Changing a minibinder against the LeuA dimerization domain

A tryptophan near the end of the chain offers the largest side chain at this site on the target, the allosteric (dimerization) domain of bacterial LeuA. The binder is a 79-residue helical protein. All structures here come from modelling, and all effects on binding are predictions made by scoring those models, not measurements.

Target sequence: MTPEDLPFIIADVSGRTGEKVLTIKSCNIHSGIGIRPHAQIELEYQGKIHKEISEGDGGYDAFMNALTKITNRLGISIPKLIDYEVRIPPGGKTDALVETRITWNKSLDLEEDQTFKTMGVHPDQTVAAVHATEKMLNQILQPWQI

Starting binder: SFDPARMSDAERERFEDAVLEVVYAEDPLAGRLYAAYRAGASARVRRHYEAFVRIMRGLIRRYPREFYIWSQRRLRARQ

Computed backbone of the complex, before any changes:
Amino acid sequence: MTPEDLPFIIADVSGRTGEKVLTIKSCNIHSGIGIRPHAQIELEYQGKIHKEISEGDGGYDAFMNALTKITNRLGISIPKLIDYEVRIPPGGKTDALVETRITWNKSLDLEEDQTFKTMGVHPDQTVAAVHATEKMLNQILQPWQI
Amino acid sequence: SFDPARMSDAERERFEDAVLEVVYAEDPLAGRLYAAYRAGASARVRRHYEAFVRIMRGLIRRYPREFYIWSQRRLRARQ
């Protein structure tokens, strides 16, 4: 932990809600050399557990494919992913915290883009991305009222 | 000098409050949440604010030197 880590940690905490309407209960992402990446997801929404599995071109892609099967059944439209940024704070080791910041476009029938960002912080880059994705789902399902 | 091991409970709470003021100034969501809380926000916003502060105070207590250094740097940058 260094002072340079704090802005990322603070932003992660402030991006959380005190109440989630959708929770990723578990996520298992499997990838490696010589295998097809795949992911298993267990998601709770409206008191029900939804489970899915999918393959993908990478671990996060496999996760998103599995998630999309669930959200399609629930009638939830996932915003378009338009940017994916990973940052490792200076002076870290292999266990350093990773910030993954994802930019989403909530395009409607309007011609003007509606972009917003979510981020996750975790030593595992893919877990950080899953956290950023969970935050996005909770924002679109129960927008902040400030 | 900054010595968190020798802080009284009152001194620690004042330190945490000072750091939180910098947090509200530096993080846009935290700043908006704090402003909404002070304006007499709904029960949902109040719960969100209280959870945020509880987590932040726990982090400040665990990493007081890092938060002190960071907050001093941010205060100096505003001058």

In the starting model, binder Val23, Phe52, Ile55, Met56, Phe67 and Trp70 cover a nonpolar strip of the target that includes Leu6, Ile10 and Val13, while binder His48 reaches target Trp144. Each trial changes the best binder so far, called the template, and is compared with it.

What happens when Arg47, in the binder's third helix, changes to Tyr? Predicted binding stays about the same, so the template stands. The salt bridge to target Glu19 disappears and the tyrosine finds no steady partner. Elsewhere, binder Leu29 meets target Gln139 and Gln142, and binder Val45 meets target Trp144, which may compensate.

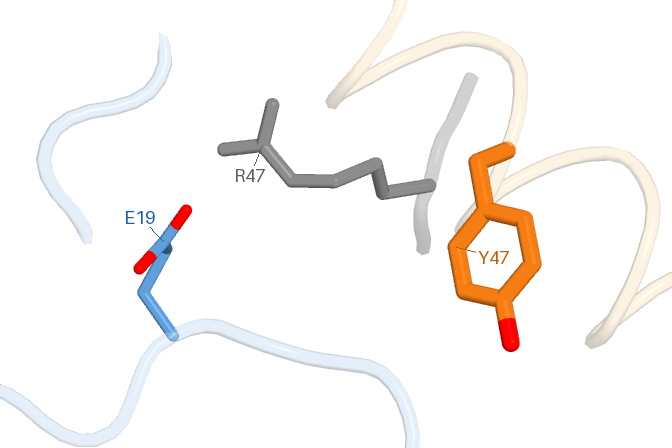
Arg47 to Tyr near target Glu19, with the old side chain gray, the new one orange and the target's residues blue. Each close-up shows one of several predicted models, with close polar atoms joined by dashes; the text counts only contacts that most of the models share.

How does Val45 to Gln, in the same helix, fare? It is level with the template by the score and is not kept. Neither side chain touches the target consistently. Binder Arg44 gains a salt bridge to target Glu19 while binder His48 loses contact with target Trp144, possibly an even trade.

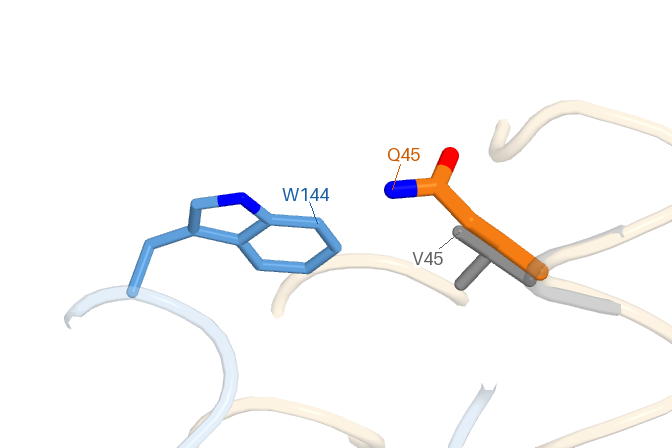
Val45 to Gln near target Trp144, with the old binder laid onto the new pose.

What does Leu29 to Lys do in the second helix? Binding is predicted to change little, and leucine stays. Leucine rests against target Ser14, whereas lysine, whose long stem can lie along an aromatic ring, meets target Trp144 instead.

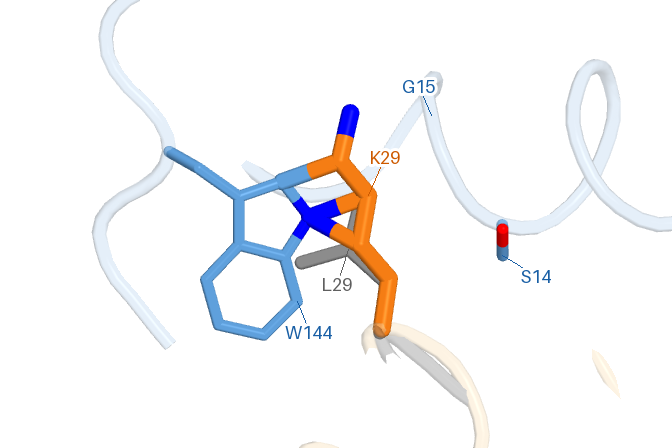
Leu29 to Lys near target Ser14, Gly15 and Trp144, with the old binder laid onto the new pose.

And Leu29 to Phe? The score shows no real difference, leaving the template as it is. The ring keeps target Ser14 and adds Trp144, so reaching the tryptophan from here does not appear to be enough for a gain.

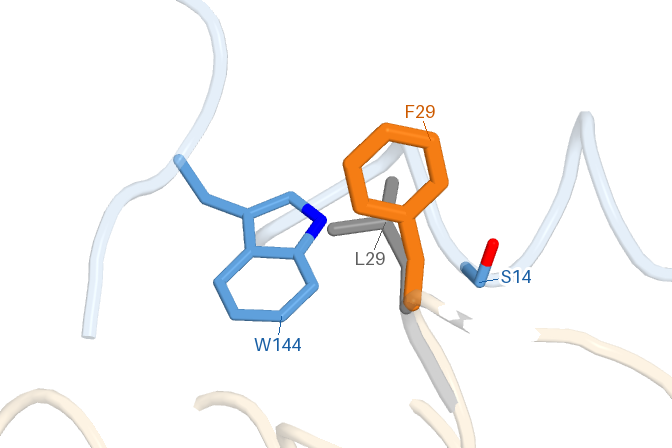
Leu29 to Phe near target Ser14 and Trp144, with the old binder laid onto the new pose.

What follows from Ala30 to His with Arg32 to Ile, both in the second helix? The pair is predicted to weaken binding greatly and is discarded. In the template, Ala30 only grazes target Ser14, and Arg32 target Ile146. The variant cannot be placed reliably. A ring may crowd position 30, but either change could be responsible.

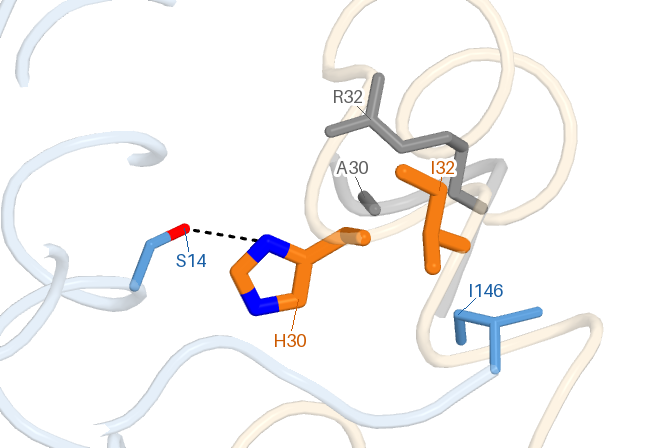
Ala30 to His and Arg32 to Ile near target Ser14 and Ile146.

How do Val23 to Arg, Val45 to Ser, Ile55 to Tyr and Phe67 to Asn work together? The variant is far inferior by the score and is dropped. Val23 had covered target Ile10, Ile55 target Val13, and Phe67 target Leu6 and Ile10. No dependable complex emerges. Putting polar or charged groups against this nonpolar strip is a plausible cause, though no single change is isolated.

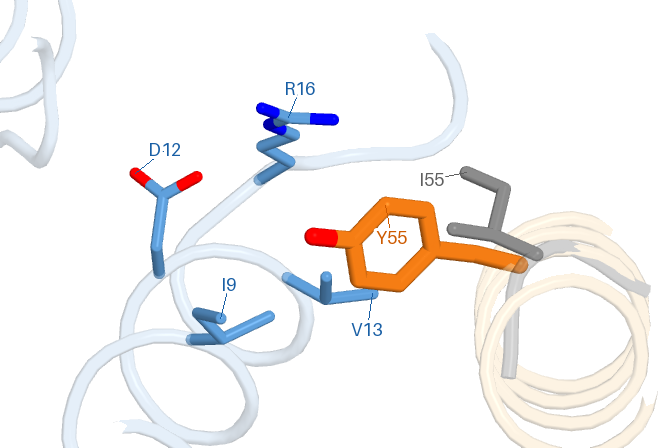
Ile55 to Tyr near target Ile9, Asp12, Val13 and Arg16, with the variant laid onto the earlier design's pose.

What about Arg44 to Glu, His48 to Glu, Ile55 to Leu and Glu66 to Gln? This set is predicted to weaken binding, so the template remains. His48 had hydrogen-bonded to the backbone of target Arg16 and touched Arg16, Thr17 and Trp144; glutamate reaches only target Gly18. Position 44 loses its faint touch on target Gln145, while positions 55 and 66 keep their partners. Losing the histidine seems the likeliest cause, although the changes are not separated.

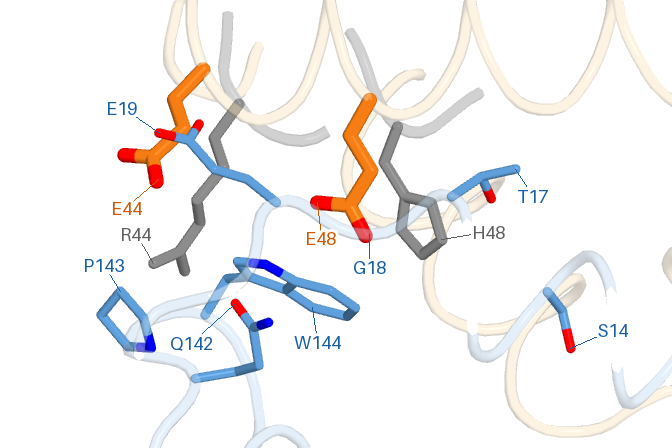
His48 to Glu and Arg44 to Glu near target Thr17, Gly18, Glu19 and Trp144.

Where does Ile55 to Leu lead when paired with Arg73 to Asp in the fourth helix? The result is inferior by the score and is set aside. Leucine still touches target Val13, but aspartate gives up the salt bridge to target Glu4 and might repel that acid. Leucine also appears in the previous trial, so its different shape remains a suspect.

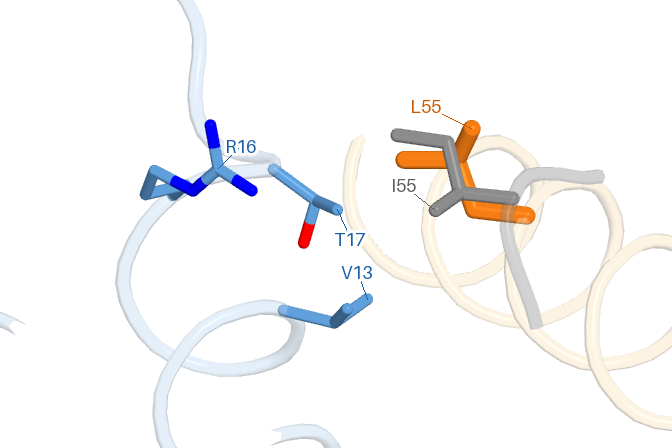
Ile55 to Leu near target Val13, Arg16 and Thr17.

What comes of Ala30 to Glu and Leu33 to Phe, both in the second helix? Together they are predicted to weaken binding, and neither is kept. Glu30 hydrogen-bonds to target Ser14, and Phe33 meets target Trp144, where the old residues made only glancing contacts. Binder Ala51 also gains target Thr17. However, binder Asp27 loses target Ile10 and Ser14, and binder His48 loses Trp144. The larger side chains may displace existing contacts.

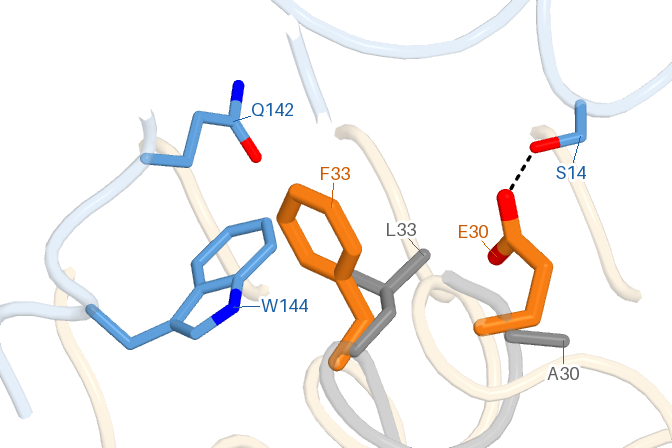
Leu33 to Phe and Ala30 to Glu near target Ser14, Gln142 and Trp144, with the old binder laid onto the new pose.

How does Leu29 to Met compare? It roughly ties by the score, so leucine remains. The flexible methionine keeps target Ser14 and adds Trp144 and Ile146, and binder His48 gains a hydrogen bond to the Ser14 backbone. These contacts do not explain the lack of movement.

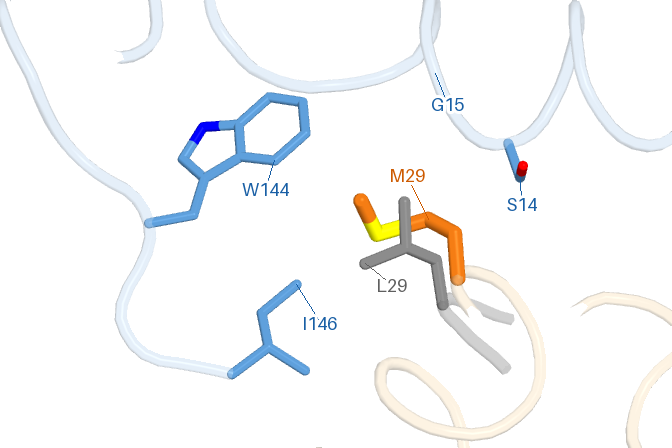
Leu29 to Met near target Ser14, Gly15, Trp144 and Ile146.

What is the effect of Ala30 to Val alone? It is predicted to strengthen binding, and this variant becomes the template. Valine itself only brushes target Ile10 and Ser14. Binder Asp27 lets go of those residues, while binder Leu29 now meets target Phe116 and Gln139 and forms a backbone hydrogen bond with target Gln145. The small branched side chain may help by reseating the second helix.

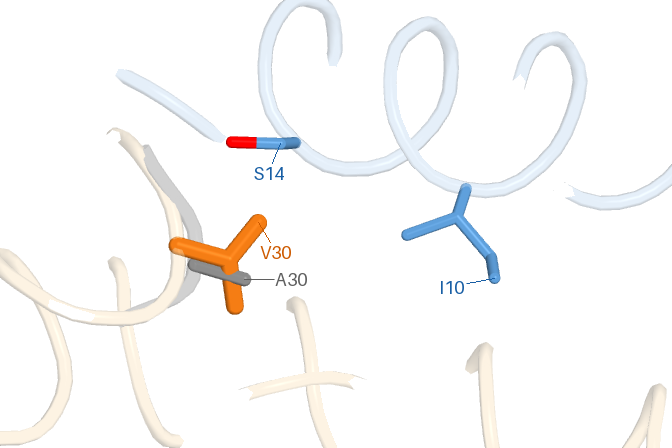
Ala30 to Val near target Ile10 and Ser14, with the old binder laid onto the new pose.

What happens with Arg47 to Lys and Met56 to Lys in the third helix? Binding is predicted to weaken sharply, and the template is retained. Arg47 had paired with target Glu19, and Met56 had covered target Ile10 and Val13; the variant has no trustworthy placement. Since position 47 tolerated tyrosine earlier, burying a charge at 56 is the more probable cause.

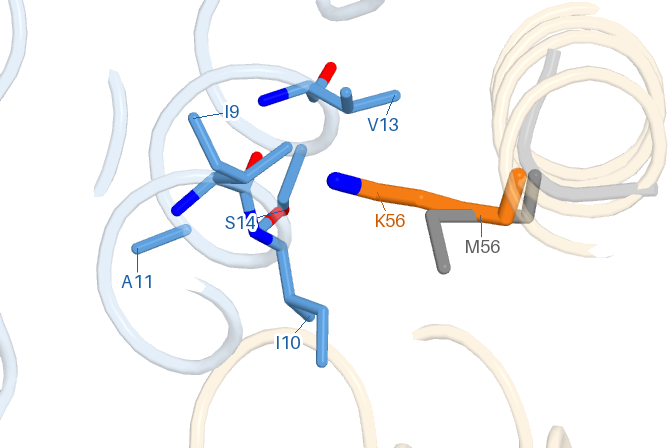
Met56 to Lys near target Ile10, Val13 and Ser14, with the variant laid onto the earlier design's pose.

How do Tyr63 to Phe, in a loop, and Glu66 to Thr, in the fourth helix, fare? The pair is superior by the score and is carried forward. Phe63 keeps target Met1, and Thr66 adds target Pro3 and Leu6 to the glutamate's Met1 and Thr2. Elsewhere, binder Arg44 gains target Pro143 and binder Phe67 loses target Ile10. Less polar side chains may suit the target's largely nonpolar N-terminus, but the credit cannot be divided.

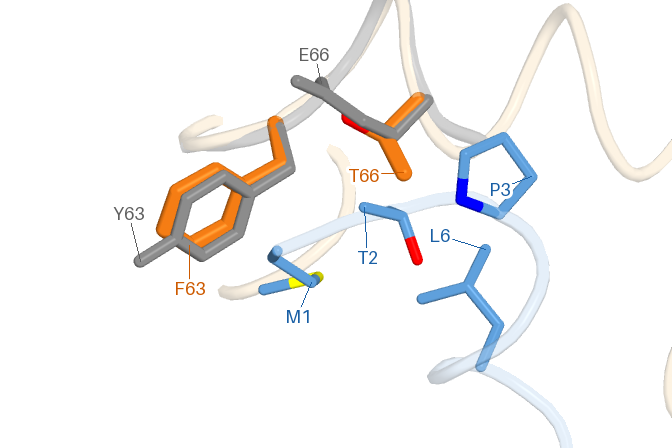
Glu66 to Thr and Tyr63 to Phe near target Met1, Thr2, Pro3 and Leu6.

What does His48 to Phe do? This single change is predicted to weaken binding greatly and is rejected. Here histidine hydrogen-bonds to target Thr17 and the backbones of target Ser14 and Gly18, while touching Trp144. With phenylalanine, the model settles on no reliable arrangement. Its ring cannot make those bonds, which suggests that the position needs histidine's particular mix of shape and polarity.

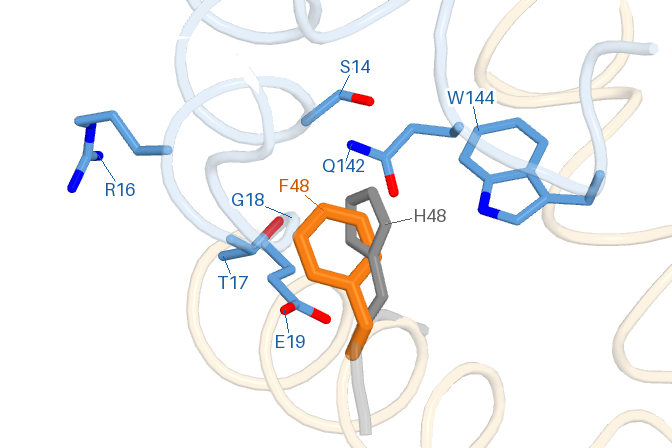
His48 to Phe near target Ser14, Thr17, Gly18 and Trp144, with the variant laid onto the earlier design's pose.

What about Leu29 to Gln? Glutamine is superior by the score and joins the template. It keeps target Phe116, gives up Gln139 and hydrogen-bonds to Gln145. Binder Arg32 trades its bond to Gln145 for one to the backbone of target Asp113, and binder His48 gains contact with target Gln142 and a hydrogen bond to Trp144. An amide seems to suit this partly polar patch, though the other replacements at 29 were tried before Val30 was present.

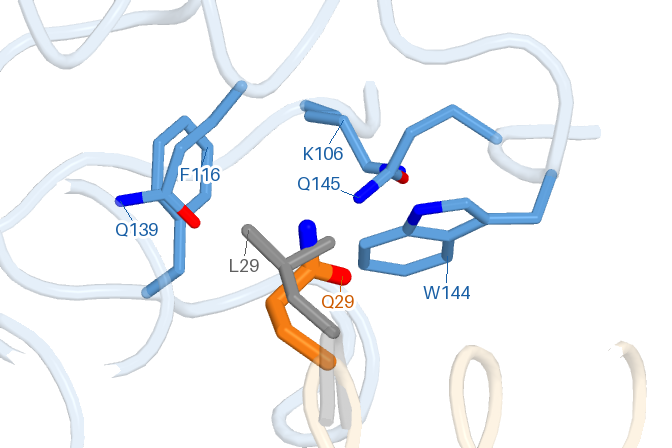
Leu29 to Gln near target Phe116, Gln139, Trp144 and Gln145.

What results from Val45 to Pro with Met56 to Leu? Predicted binding is essentially unchanged, and the pair is not adopted. Proline touches target Trp144, as valine does in this template, although binder His48 no longer lies against that ring. Leu56 loses target Val13 and only skims Ile10, suggesting that a nonpolar residue is tolerated here even with less contact.

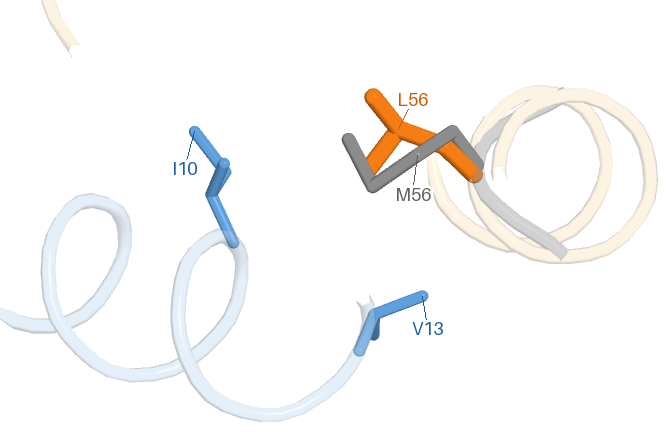
Met56 to Leu near target Ile10 and Val13.

How does Pro28 to Asn, at the start of the second helix, turn out? It is inferior by the score, so proline stays. Proline rests against target Asp113, whereas asparagine has no lasting partner. Binder Arg32 also loses its bond to the Asp113 backbone, and binder His48 loses target Gln142. The rigid proline may hold this helix in position.

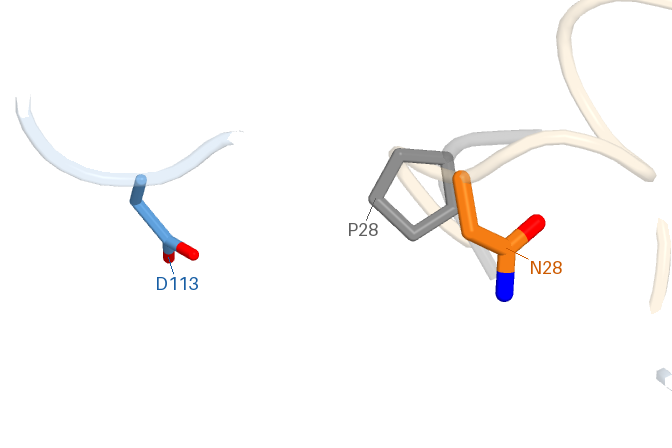
Pro28 to Asn near target Asp113.

What if Val45 to Pro and Met56 to Leu come with Arg44 to Ala and Arg73 to Met? The combination is predicted to strengthen binding and becomes the template. Ala44 keeps target Pro143 but loses the salt bridge to target Glu19. Met73 replaces the bridge to target Glu4 with light touches on Pro3 and Glu4. Pro45 and Leu56 behave as before. Since those two made little difference as a pair, replacing one or both arginines probably matters, though the contacts do not show why.

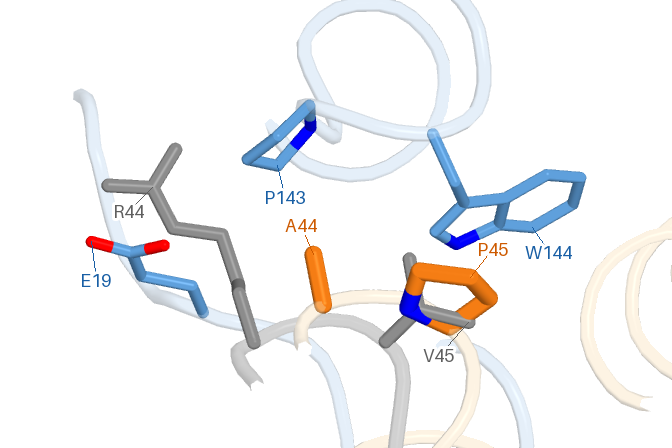
Arg44 to Ala and Val45 to Pro near target Glu19, Pro143 and Trp144.

What does Ala44 to His do? The variant is far inferior by the score, and alanine is retained. Alanine sits against target Pro143, but with histidine no convincing complex is found. Size alone is an unlikely reason, since arginine fitted in earlier templates; a rigid ring may be harder to accommodate.

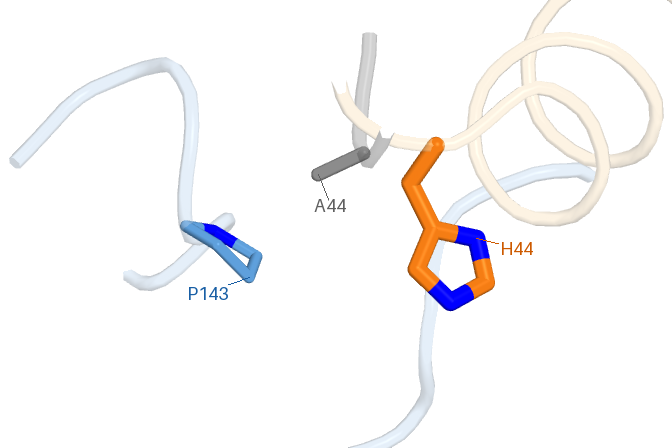
Ala44 to His near target Pro143, with the variant laid onto the earlier design's pose.

The best design overall carries Leu29 to Gln, Ala30 to Val, Arg44 to Ala, Val45 to Pro, Met56 to Leu, Tyr63 to Phe, Glu66 to Thr and Arg73 to Met. It is far superior to the start by the score, and its interface is modelled with confidence.

Final binder: SFDPARMSDAERERFEDAVLEVVYAEDPQVGRLYAAYRAGASAAPRRHYEAFVRILRGLIRRFPRTFYIWSQMRLRARQ

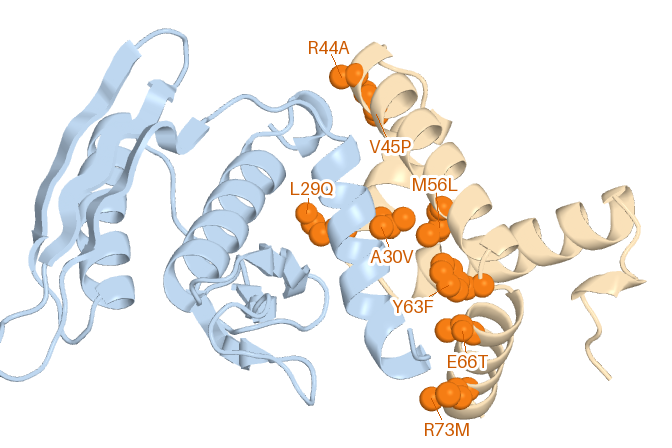
The whole final complex, with the target pale blue, the binder pale orange and the side chains that differ from the start as orange spheres.

The predictions favor nonpolar cover for target Pro3, Leu6, Ile10 and Val13, supplied by binder Val23, Phe52, Ile55, Phe67, Ile69 and Trp70, with Phe63 and Thr66 at the target's N-terminus. They favor histidine at binder position 48, hydrogen-bonding to target Ser14, Thr17, Gly18 and Trp144. Binder Arg32, Leu33, Ala36 and Pro45 also surround that tryptophan. The second helix does best with proline at 28 against target Asp113, glutamine at 29 against target Phe116, and a compact valine at 30.

Salt bridges to target Glu4 and Glu19 appear dispensable. The predictions argue against replacing binder His48 or Pro28 and against histidine at 44. More tentatively, because the changes came in groups, they argue against charged or polar groups facing the nonpolar strip, an acid at binder position 73 and large side chains at 30.